# Fitting a nanobody to a bacterial cupin

The starting design was a 122-residue nanobody, modelled with all three of its binding loops against a bacterial cupin type-2 domain-containing protein.

Target sequence: MNIFENLPHIEQNSEYFHTLFQKENIEIVKILSNDLQNGEWYNQSEDEWVVLLEGEAQLEFTESARELKKGDYLFIPAYTKHRVSRTSSNALWLAVHFKPSSG

Starting nanobody: QVQLQESGGGLVQAGGSLRLSCAASGNLSNYRAVGWYRQAPGKERELVAGIIGKSSTDYADSVKGRFTISRDNAKNTVYLQMNSLKPEDTAVYYCAVSRFVSALYSGNYLYWGQGTQVTVSS

Here is the predicted structure of the unmutated complex.
Amino acid sequence: MNIFENLPHIEQNSEYFHTLFQKENIEIVKILSNDLQNGEWYNQSEDEWVVLLEGEAQLEFTESARELKKGDYLFIPAYTKHRVSRTSSNALWLAVHFKPSSG
Amino acid sequence: QVQLQESGGGLVQAGGSLRLSCAASGNLSNYRAVGWYRQAPGKERELVAGIIGKSSTDYADSVKGRFTISRDNAKNTVYLQMNSLKPEDTAVYYCAVSRFVSALYSGNYLYWGQGTQVTVSS
């Protein structure tokens, strides 16, 4: 299995999501973004650890922004408002979403 | 957690249209994956349309170009616009949500609605 293989062609300004692993309270997703502009704001109830494996991106928070290049990673705590404000045409992300299993 | 209520089903002639709604009791934005499924008598339940986040959509081949899924997080509601309906679209339609993307295809970890009957007559 190789995260860089079998990537679909997607339209500009769009994203594609594919689950690599899911068990209990954890999901690992690869995300392909093609020239994304002004992406959706998220305020998710999950913690997220994310790495940019290919391309370039800007991650926007309420009062700041962070430029990302290949290999950059960060942790986004639950309930942290954020969005991907732009990406290059070949942005590939690996995201890990998790929270306690409490029902 | 979330309770889901479908509406908008009914009897329609072939070639007609219906719009299904699914009202969620909680904050719909907590659920990354939302799907519409259907089950005809004697058949397995199948994914008809899924949406991940706000705009990443996927459709069964049998409905592509005819059905459109959308979500309105402000109203905590998911929609399925069904156009050019055929008798083979006759089924009970269910909405379902999960925080996991994988749930759309596995059927695991979904919260389900009660279903709404769609009947397409020739």

Residues are numbered sequentially along each chain, without an antibody numbering scheme. In CDR1, Arg32 formed a salt bridge with target Glu46. In CDR2, Ile52 and Ser56 rested on target Phe17. CDR3 spread across the target's Phe17, Thr19, Gln22, Asn25, Glu27, Glu46 and Lys99.

All structures and binding effects here were computed, and would need experiments to confirm them.

## CDR3 beside target Glu46

The takeaway for Arg99 to Gly was that predicted binding improved. The arginine had made a salt bridge with target Glu46 and a hydrogen bond to the backbone of target Asn25, but it also held its positive charge near the target's Lys99. Glycine only grazed the surface, while binder Phe100 gained packing against target Ile26 and Glu46. Binder Arg32 switched its salt bridge to target Glu48, and binder Ser102 lost a backbone hydrogen bond to target Thr19.

Removing the side chain may have eased crowding and repulsion, letting its neighbours settle. This variant became the running best.

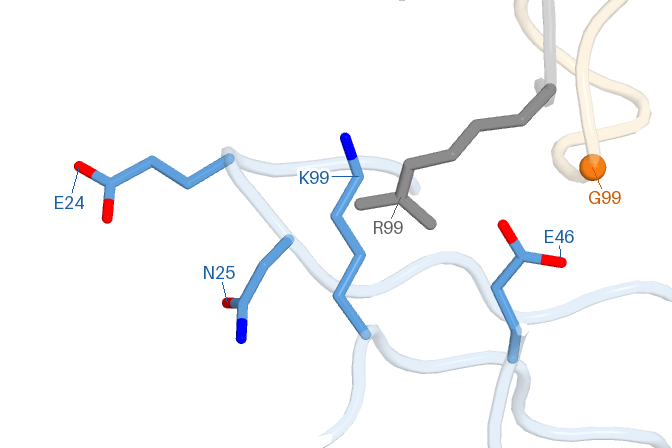
Arg99 to Gly near target Asn25, Glu46 and Lys99, with the old side chain in gray, the replacement in orange and target residues in blue. Only one of the repeated predictions is pictured each time, with dashes for its possible hydrogen bonds; some don't hold up in repeat predictions, and the text doesn't count them.

## CDR1 along target Trp41 and Asn43

For Ser29 to Gln with Ser55 to His, predicted affinity came back about level. Both serines had only brushed the target. Gln29 lay against target Trp41 and paired its backbone with target Asn43, to which binder Asn30 also gained a hydrogen bond. His55 reached target Ser14. These extra contacts brought no clear benefit, and neither replacement was kept.

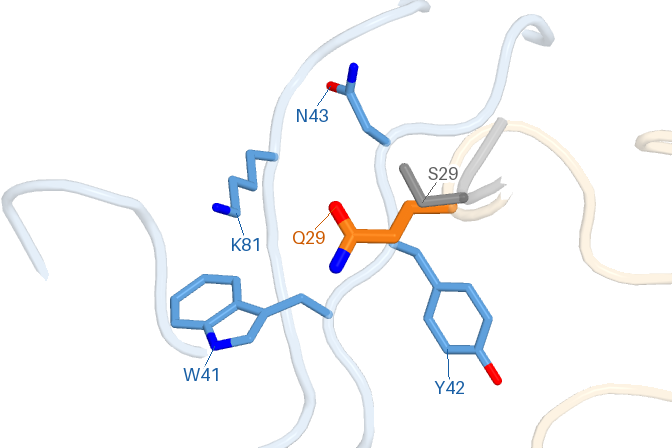
Ser29 to Gln beside target Trp41, Tyr42 and Asn43.

The outcome of Ser29 to Gly was a complex of essentially unchanged predicted stability. Glycine also made the backbone hydrogen bond with target Asn43, an interaction that needs no side chain. The serine side chain seemed to contribute little, and the running best stayed as it was.

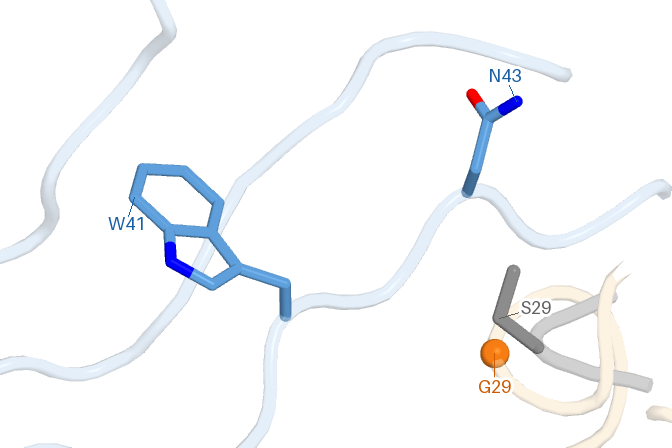
Ser29 to Gly with target Trp41 and Asn43.

## Around target Phe17 and Gln22

Ile52 to Leu and Ser102 to His were evaluated together, and the result was a tighter predicted binder than the running best. Leucine sat on target Phe17, as isoleucine had. Histidine retained serine's packing on target Thr19 and Gln22 and its backbone hydrogen bond to target Glu27. It traded the side-chain hydrogen bond to Glu27 for one to Gln22, and now lay against Glu27 too. Elsewhere, binder Tyr109 lost its packing on target Lys99.

A histidine ring offers more surface than serine while still hydrogen bonding, which may have helped, although neither replacement was tested alone. Both were carried forward.

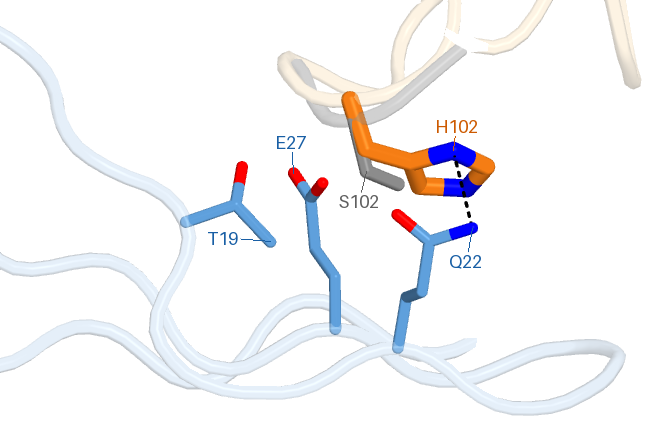
Ser102 to His among target Thr19, Gln22 and Glu27.

With Lys54 to Phe and Ser56 to Arg, predicted affinity was greatly diminished versus the running best. Lys54 had hydrogen bonded to target Glu15 through its own backbone, and also to the backbone of target Gln37. Ser56 had touched target Phe17. The variant could not be placed reliably and was dropped. Phenylalanine lacks lysine's polar tip, and arginine may have been too bulky beside Phe17, but either could have been responsible.

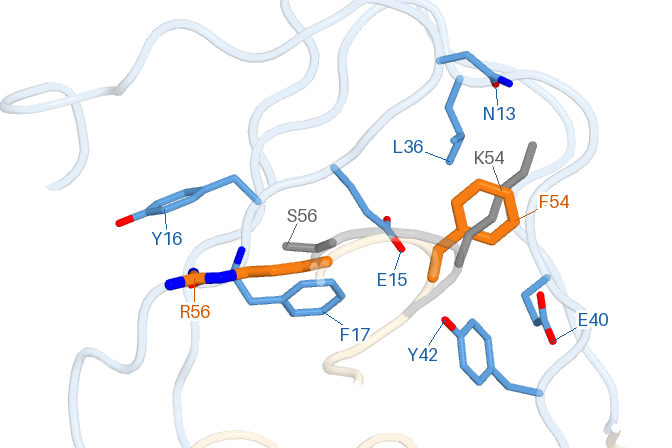
Lys54 to Phe and Ser56 to Arg near target Glu15, Phe17 and Glu40.

The calculations indicated that Arg32 to Lys with Leu52 to Tyr strongly disfavored complex formation. Arg32 had packed against target Tyr42 and His97, hydrogen bonded to that histidine and paired with target Glu48, while Leu52 covered target Phe17. No dependable binding arrangement emerged. Lysine keeps the charge but lacks arginine's flat, hydrogen-bonding head, and tyrosine might have crowded Phe17. Both were discarded.

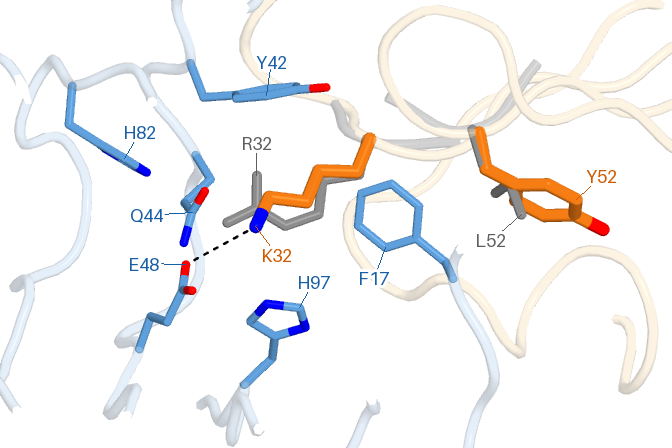
Arg32 to Lys and Leu52 to Tyr with target Phe17, Tyr42, Glu48 and His97.

## CDR3 at the target's Glu24 loop

The takeaway for Tyr109 to Ile was that predicted binding deteriorated sharply. The tyrosine had leaned on target Glu24 and hydrogen bonded to its backbone. With isoleucine, the nanobody's position became uncertain, perhaps because a shorter, branched side chain could not cover the loop as a ring did. Tyrosine stayed.

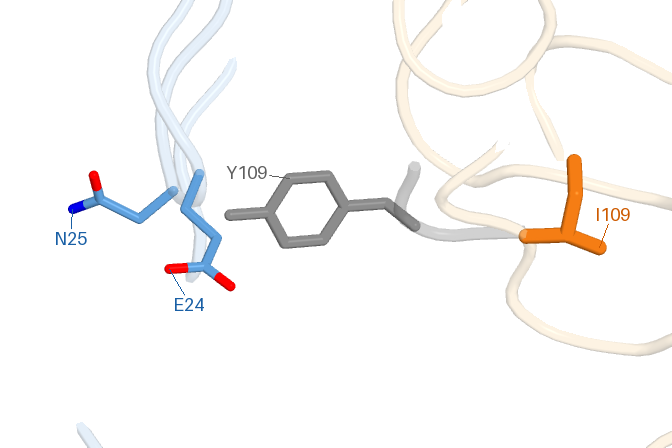
Tyr109 to Ile beside target Glu24 and Asn25.

For Tyr31 to Val with Tyr109 to Lys, predicted affinity came back far lower. Lysine might seem a natural partner for target Glu24, yet it removed the ring that had rested there, and no convincing complex formed. Binder Tyr31 had no consistent target contact but could have supported its own loop, so the cause remained ambiguous. The pair was set aside.

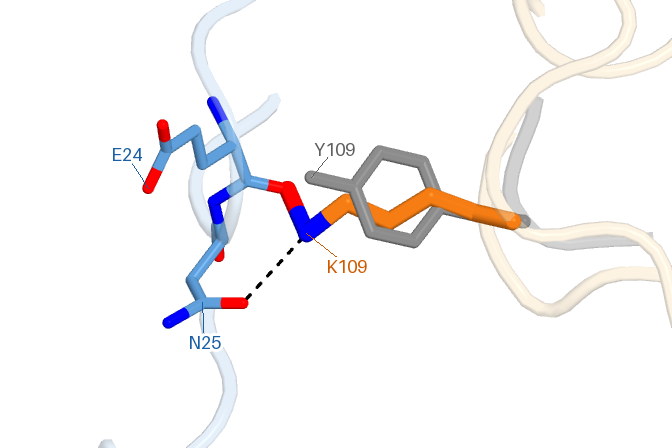
Tyr109 to Lys beside target Glu24 and Asn25.

## CDR1 and the target's aromatic loop residues

The outcome of Ser29 to Thr with Asn30 to Arg was a more stable predicted complex. In the running best, Ser29 by now had the backbone hydrogen bond with target Asn43. Threonine preserved it and added packing against target Trp41 and Tyr42. Asn30 had rested on target Asn43, whereas Arg30 reached target Tyr79.

Threonine's methyl group and arginine's flat, charged end both suit aromatic surfaces, so either or both may have contributed. The pair joined the running best.

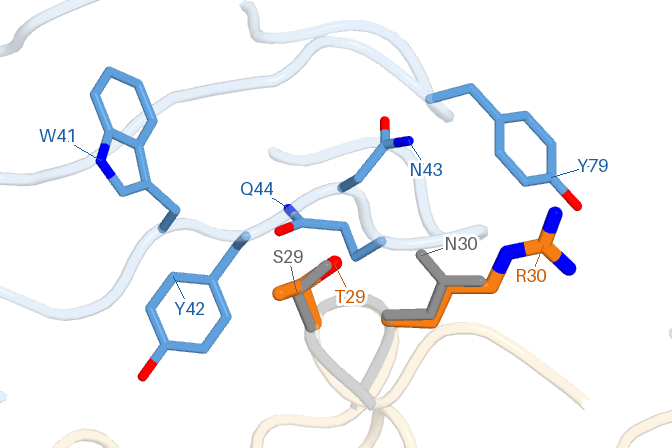
Ser29 to Thr and Asn30 to Arg with target Trp41, Tyr42, Asn43 and Tyr79.

## CDR2 and CDR3 over the target's strands

Phe100 to Leu was evaluated next, and the result was a much looser predicted binder than the running best. Phenylalanine had spanned the target's Asn25, Ile26, Glu27, Glu46, His97 and Lys99. Leucine reached only the glutamates, suggesting that hydrophobicity without the ring's breadth was insufficient. It was not kept.

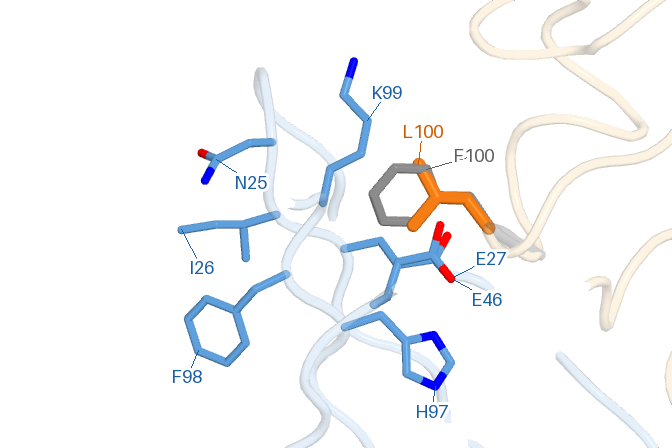
Phe100 to Leu among target Asn25, Ile26, Glu27, Glu46, His97 and Lys99.

With Gly53 to Lys, expected affinity fell far below that of the running best. Glycine had skimmed the target's Glu15, Phe17, Glu40 and Tyr42, and the variant found no trustworthy placement. Although the nearby glutamates might attract a lysine, there was probably no room for one. Glycine remained.

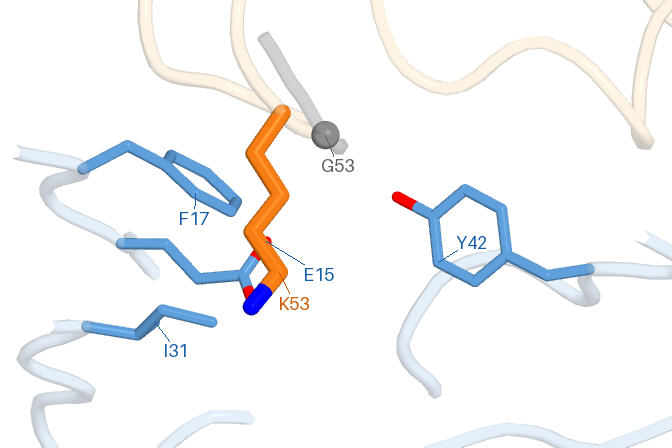
Gly53 to Lys, laid onto the earlier design's pose, near target Glu15, Phe17, Ile31 and Tyr42.

The calculations indicated that Phe100 to Asn strongly disfavored complex formation. The ring's broad contact, from target Asn25 across to His97, gave way to an unresolved binding geometry. Together with the leucine result, this suggested that even a largely polar patch can call for a big, flat side chain. Phe100 was retained.

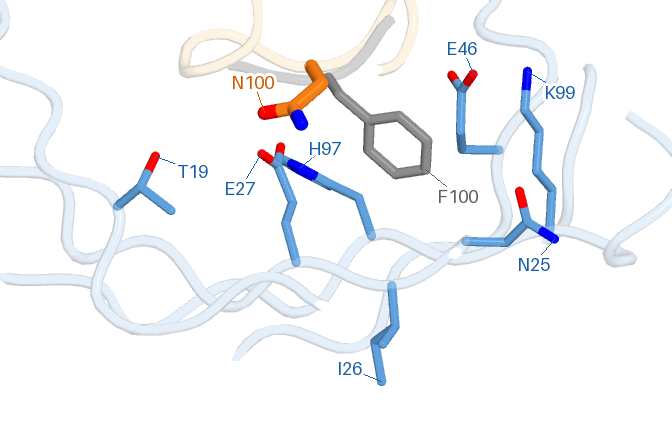
Phe100 to Asn, laid onto the earlier design's pose, with target Asn25, Glu27, Glu46 and His97.

## Hydrogen bonds and packing across the interface

The takeaway for Tyr109 to Phe was that predicted binding held about steady. The ring still lay on target Glu24, although the hydrogen bond disappeared and binder Thr29 lost its packing on target Tyr42. Set beside the isoleucine and lysine variants, this implied that the ring mattered more than its hydroxyl. The running best kept tyrosine.

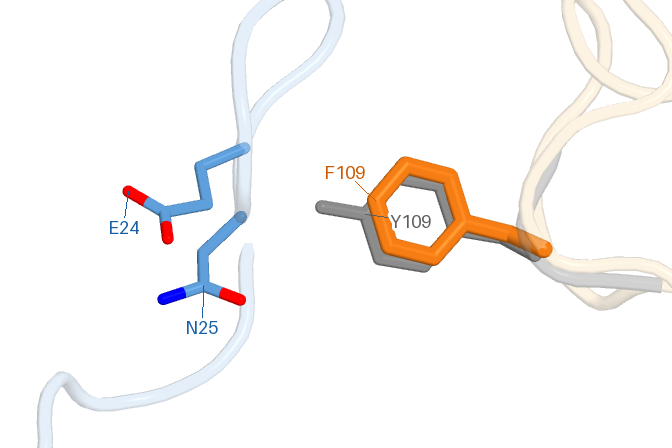
Tyr109 to Phe beside target Glu24 and Asn25.

For Lys54 to Asn with His102 to Gln, computed affinity came back steeply down. Lys54 had touched target Glu40 and bonded to the backbone of target Gln37, while His102 nestled among target Thr19, Gln22 and Glu27. The new contacts could not be read with confidence. Asparagine may have lacked the reach, or glutamine the ring's shape, and neither was adopted.

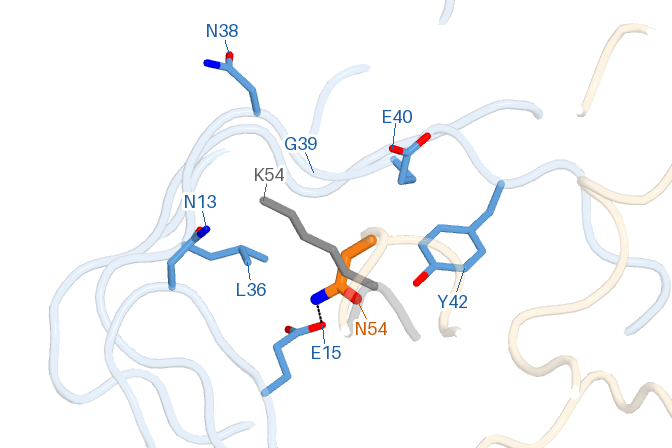
Lys54 to Asn near target Glu15, Asn38, Gly39 and Glu40.

The outcome of Arg32 to Tyr with Val101 to Met was a severely destabilized predicted complex, with no reliable orientation. Tyrosine could not reproduce arginine's salt bridge to target Glu48, and may have missed its hydrogen bonds to target Gln44 and His97. Valine had fitted against target Phe17 and Val29, where methionine might have been too long. Their effects could not be separated, and both were rejected.

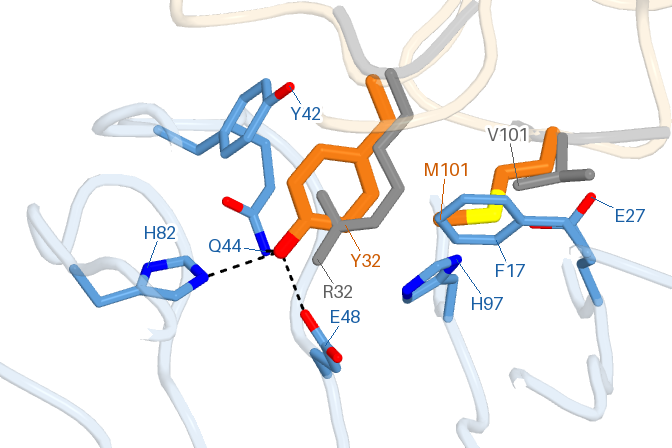
Arg32 to Tyr and Val101 to Met with target Phe17, Glu27, Gln44, Glu48 and His97.

When Gly99 to Ala was evaluated, the result was a far looser predicted binder than the running best. Alanine pressed against target Glu46, which glycine had hardly met. That contact alone did not explain the loss. Since glycine also beat arginine, the loop may have needed either the empty space or a backbone shape that glycine adopts most easily. Glycine stayed.

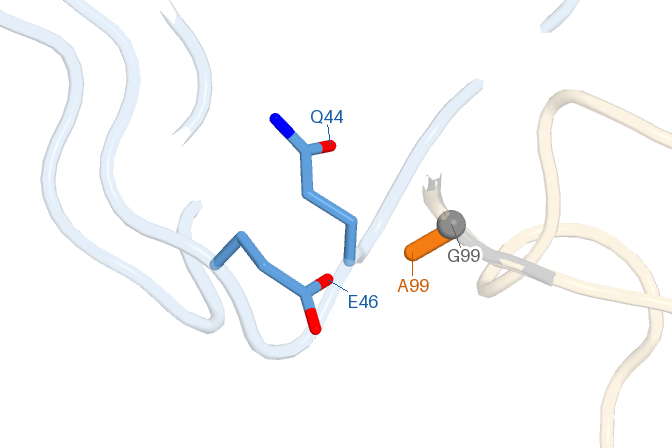
Gly99 to Ala beside target Gln44 and Glu46.

## The whole interface

The overall best design carried Ser29 to Thr, Asn30 to Arg, Ile52 to Leu, Arg99 to Gly and Ser102 to His. It was predicted to bind far better than the start, with moderate confidence in its modelled interface.

Final nanobody: QVQLQESGGGLVQAGGSLRLSCAASGNLTRYRAVGWYRQAPGKERELVAGILGKSSTDYADSVKGRFTISRDNAKNTVYLQMNSLKPEDTAVYYCAVSGFVHALYSGNYLYWGQGTQVTVSS

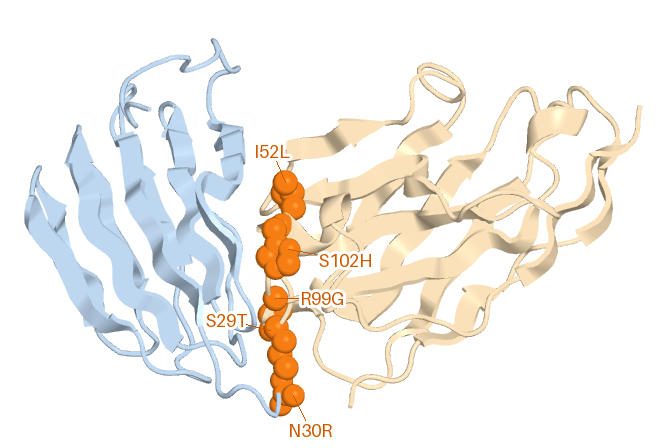
The final complex, with the target in pale blue, the binder in pale orange and side chains that differ from the start as orange spheres.

In CDR3, the predictions favored glycine at 99, a broad phenylalanine at 100 and an aromatic ring at 109 against target Glu24. In CDR2, they favored leaving glycine at 53.

Paired replacements gave less direct support for arginine at 32 facing target Glu48, compact hydrophobic residues at 52 and 101 on target Phe17, lysine at 54 near target Glu40, and histidine at 102 beside target Gln22. The same held for Thr29 and Arg30 against the target's aromatic residues, although position 29 tolerated several side chains.

The predictions argued against adding side chains at binder positions 53 and 99, or giving up the rings at 100 and 109. Against this target, they favored matching shape and available space over simply placing a positive charge beside a glutamate.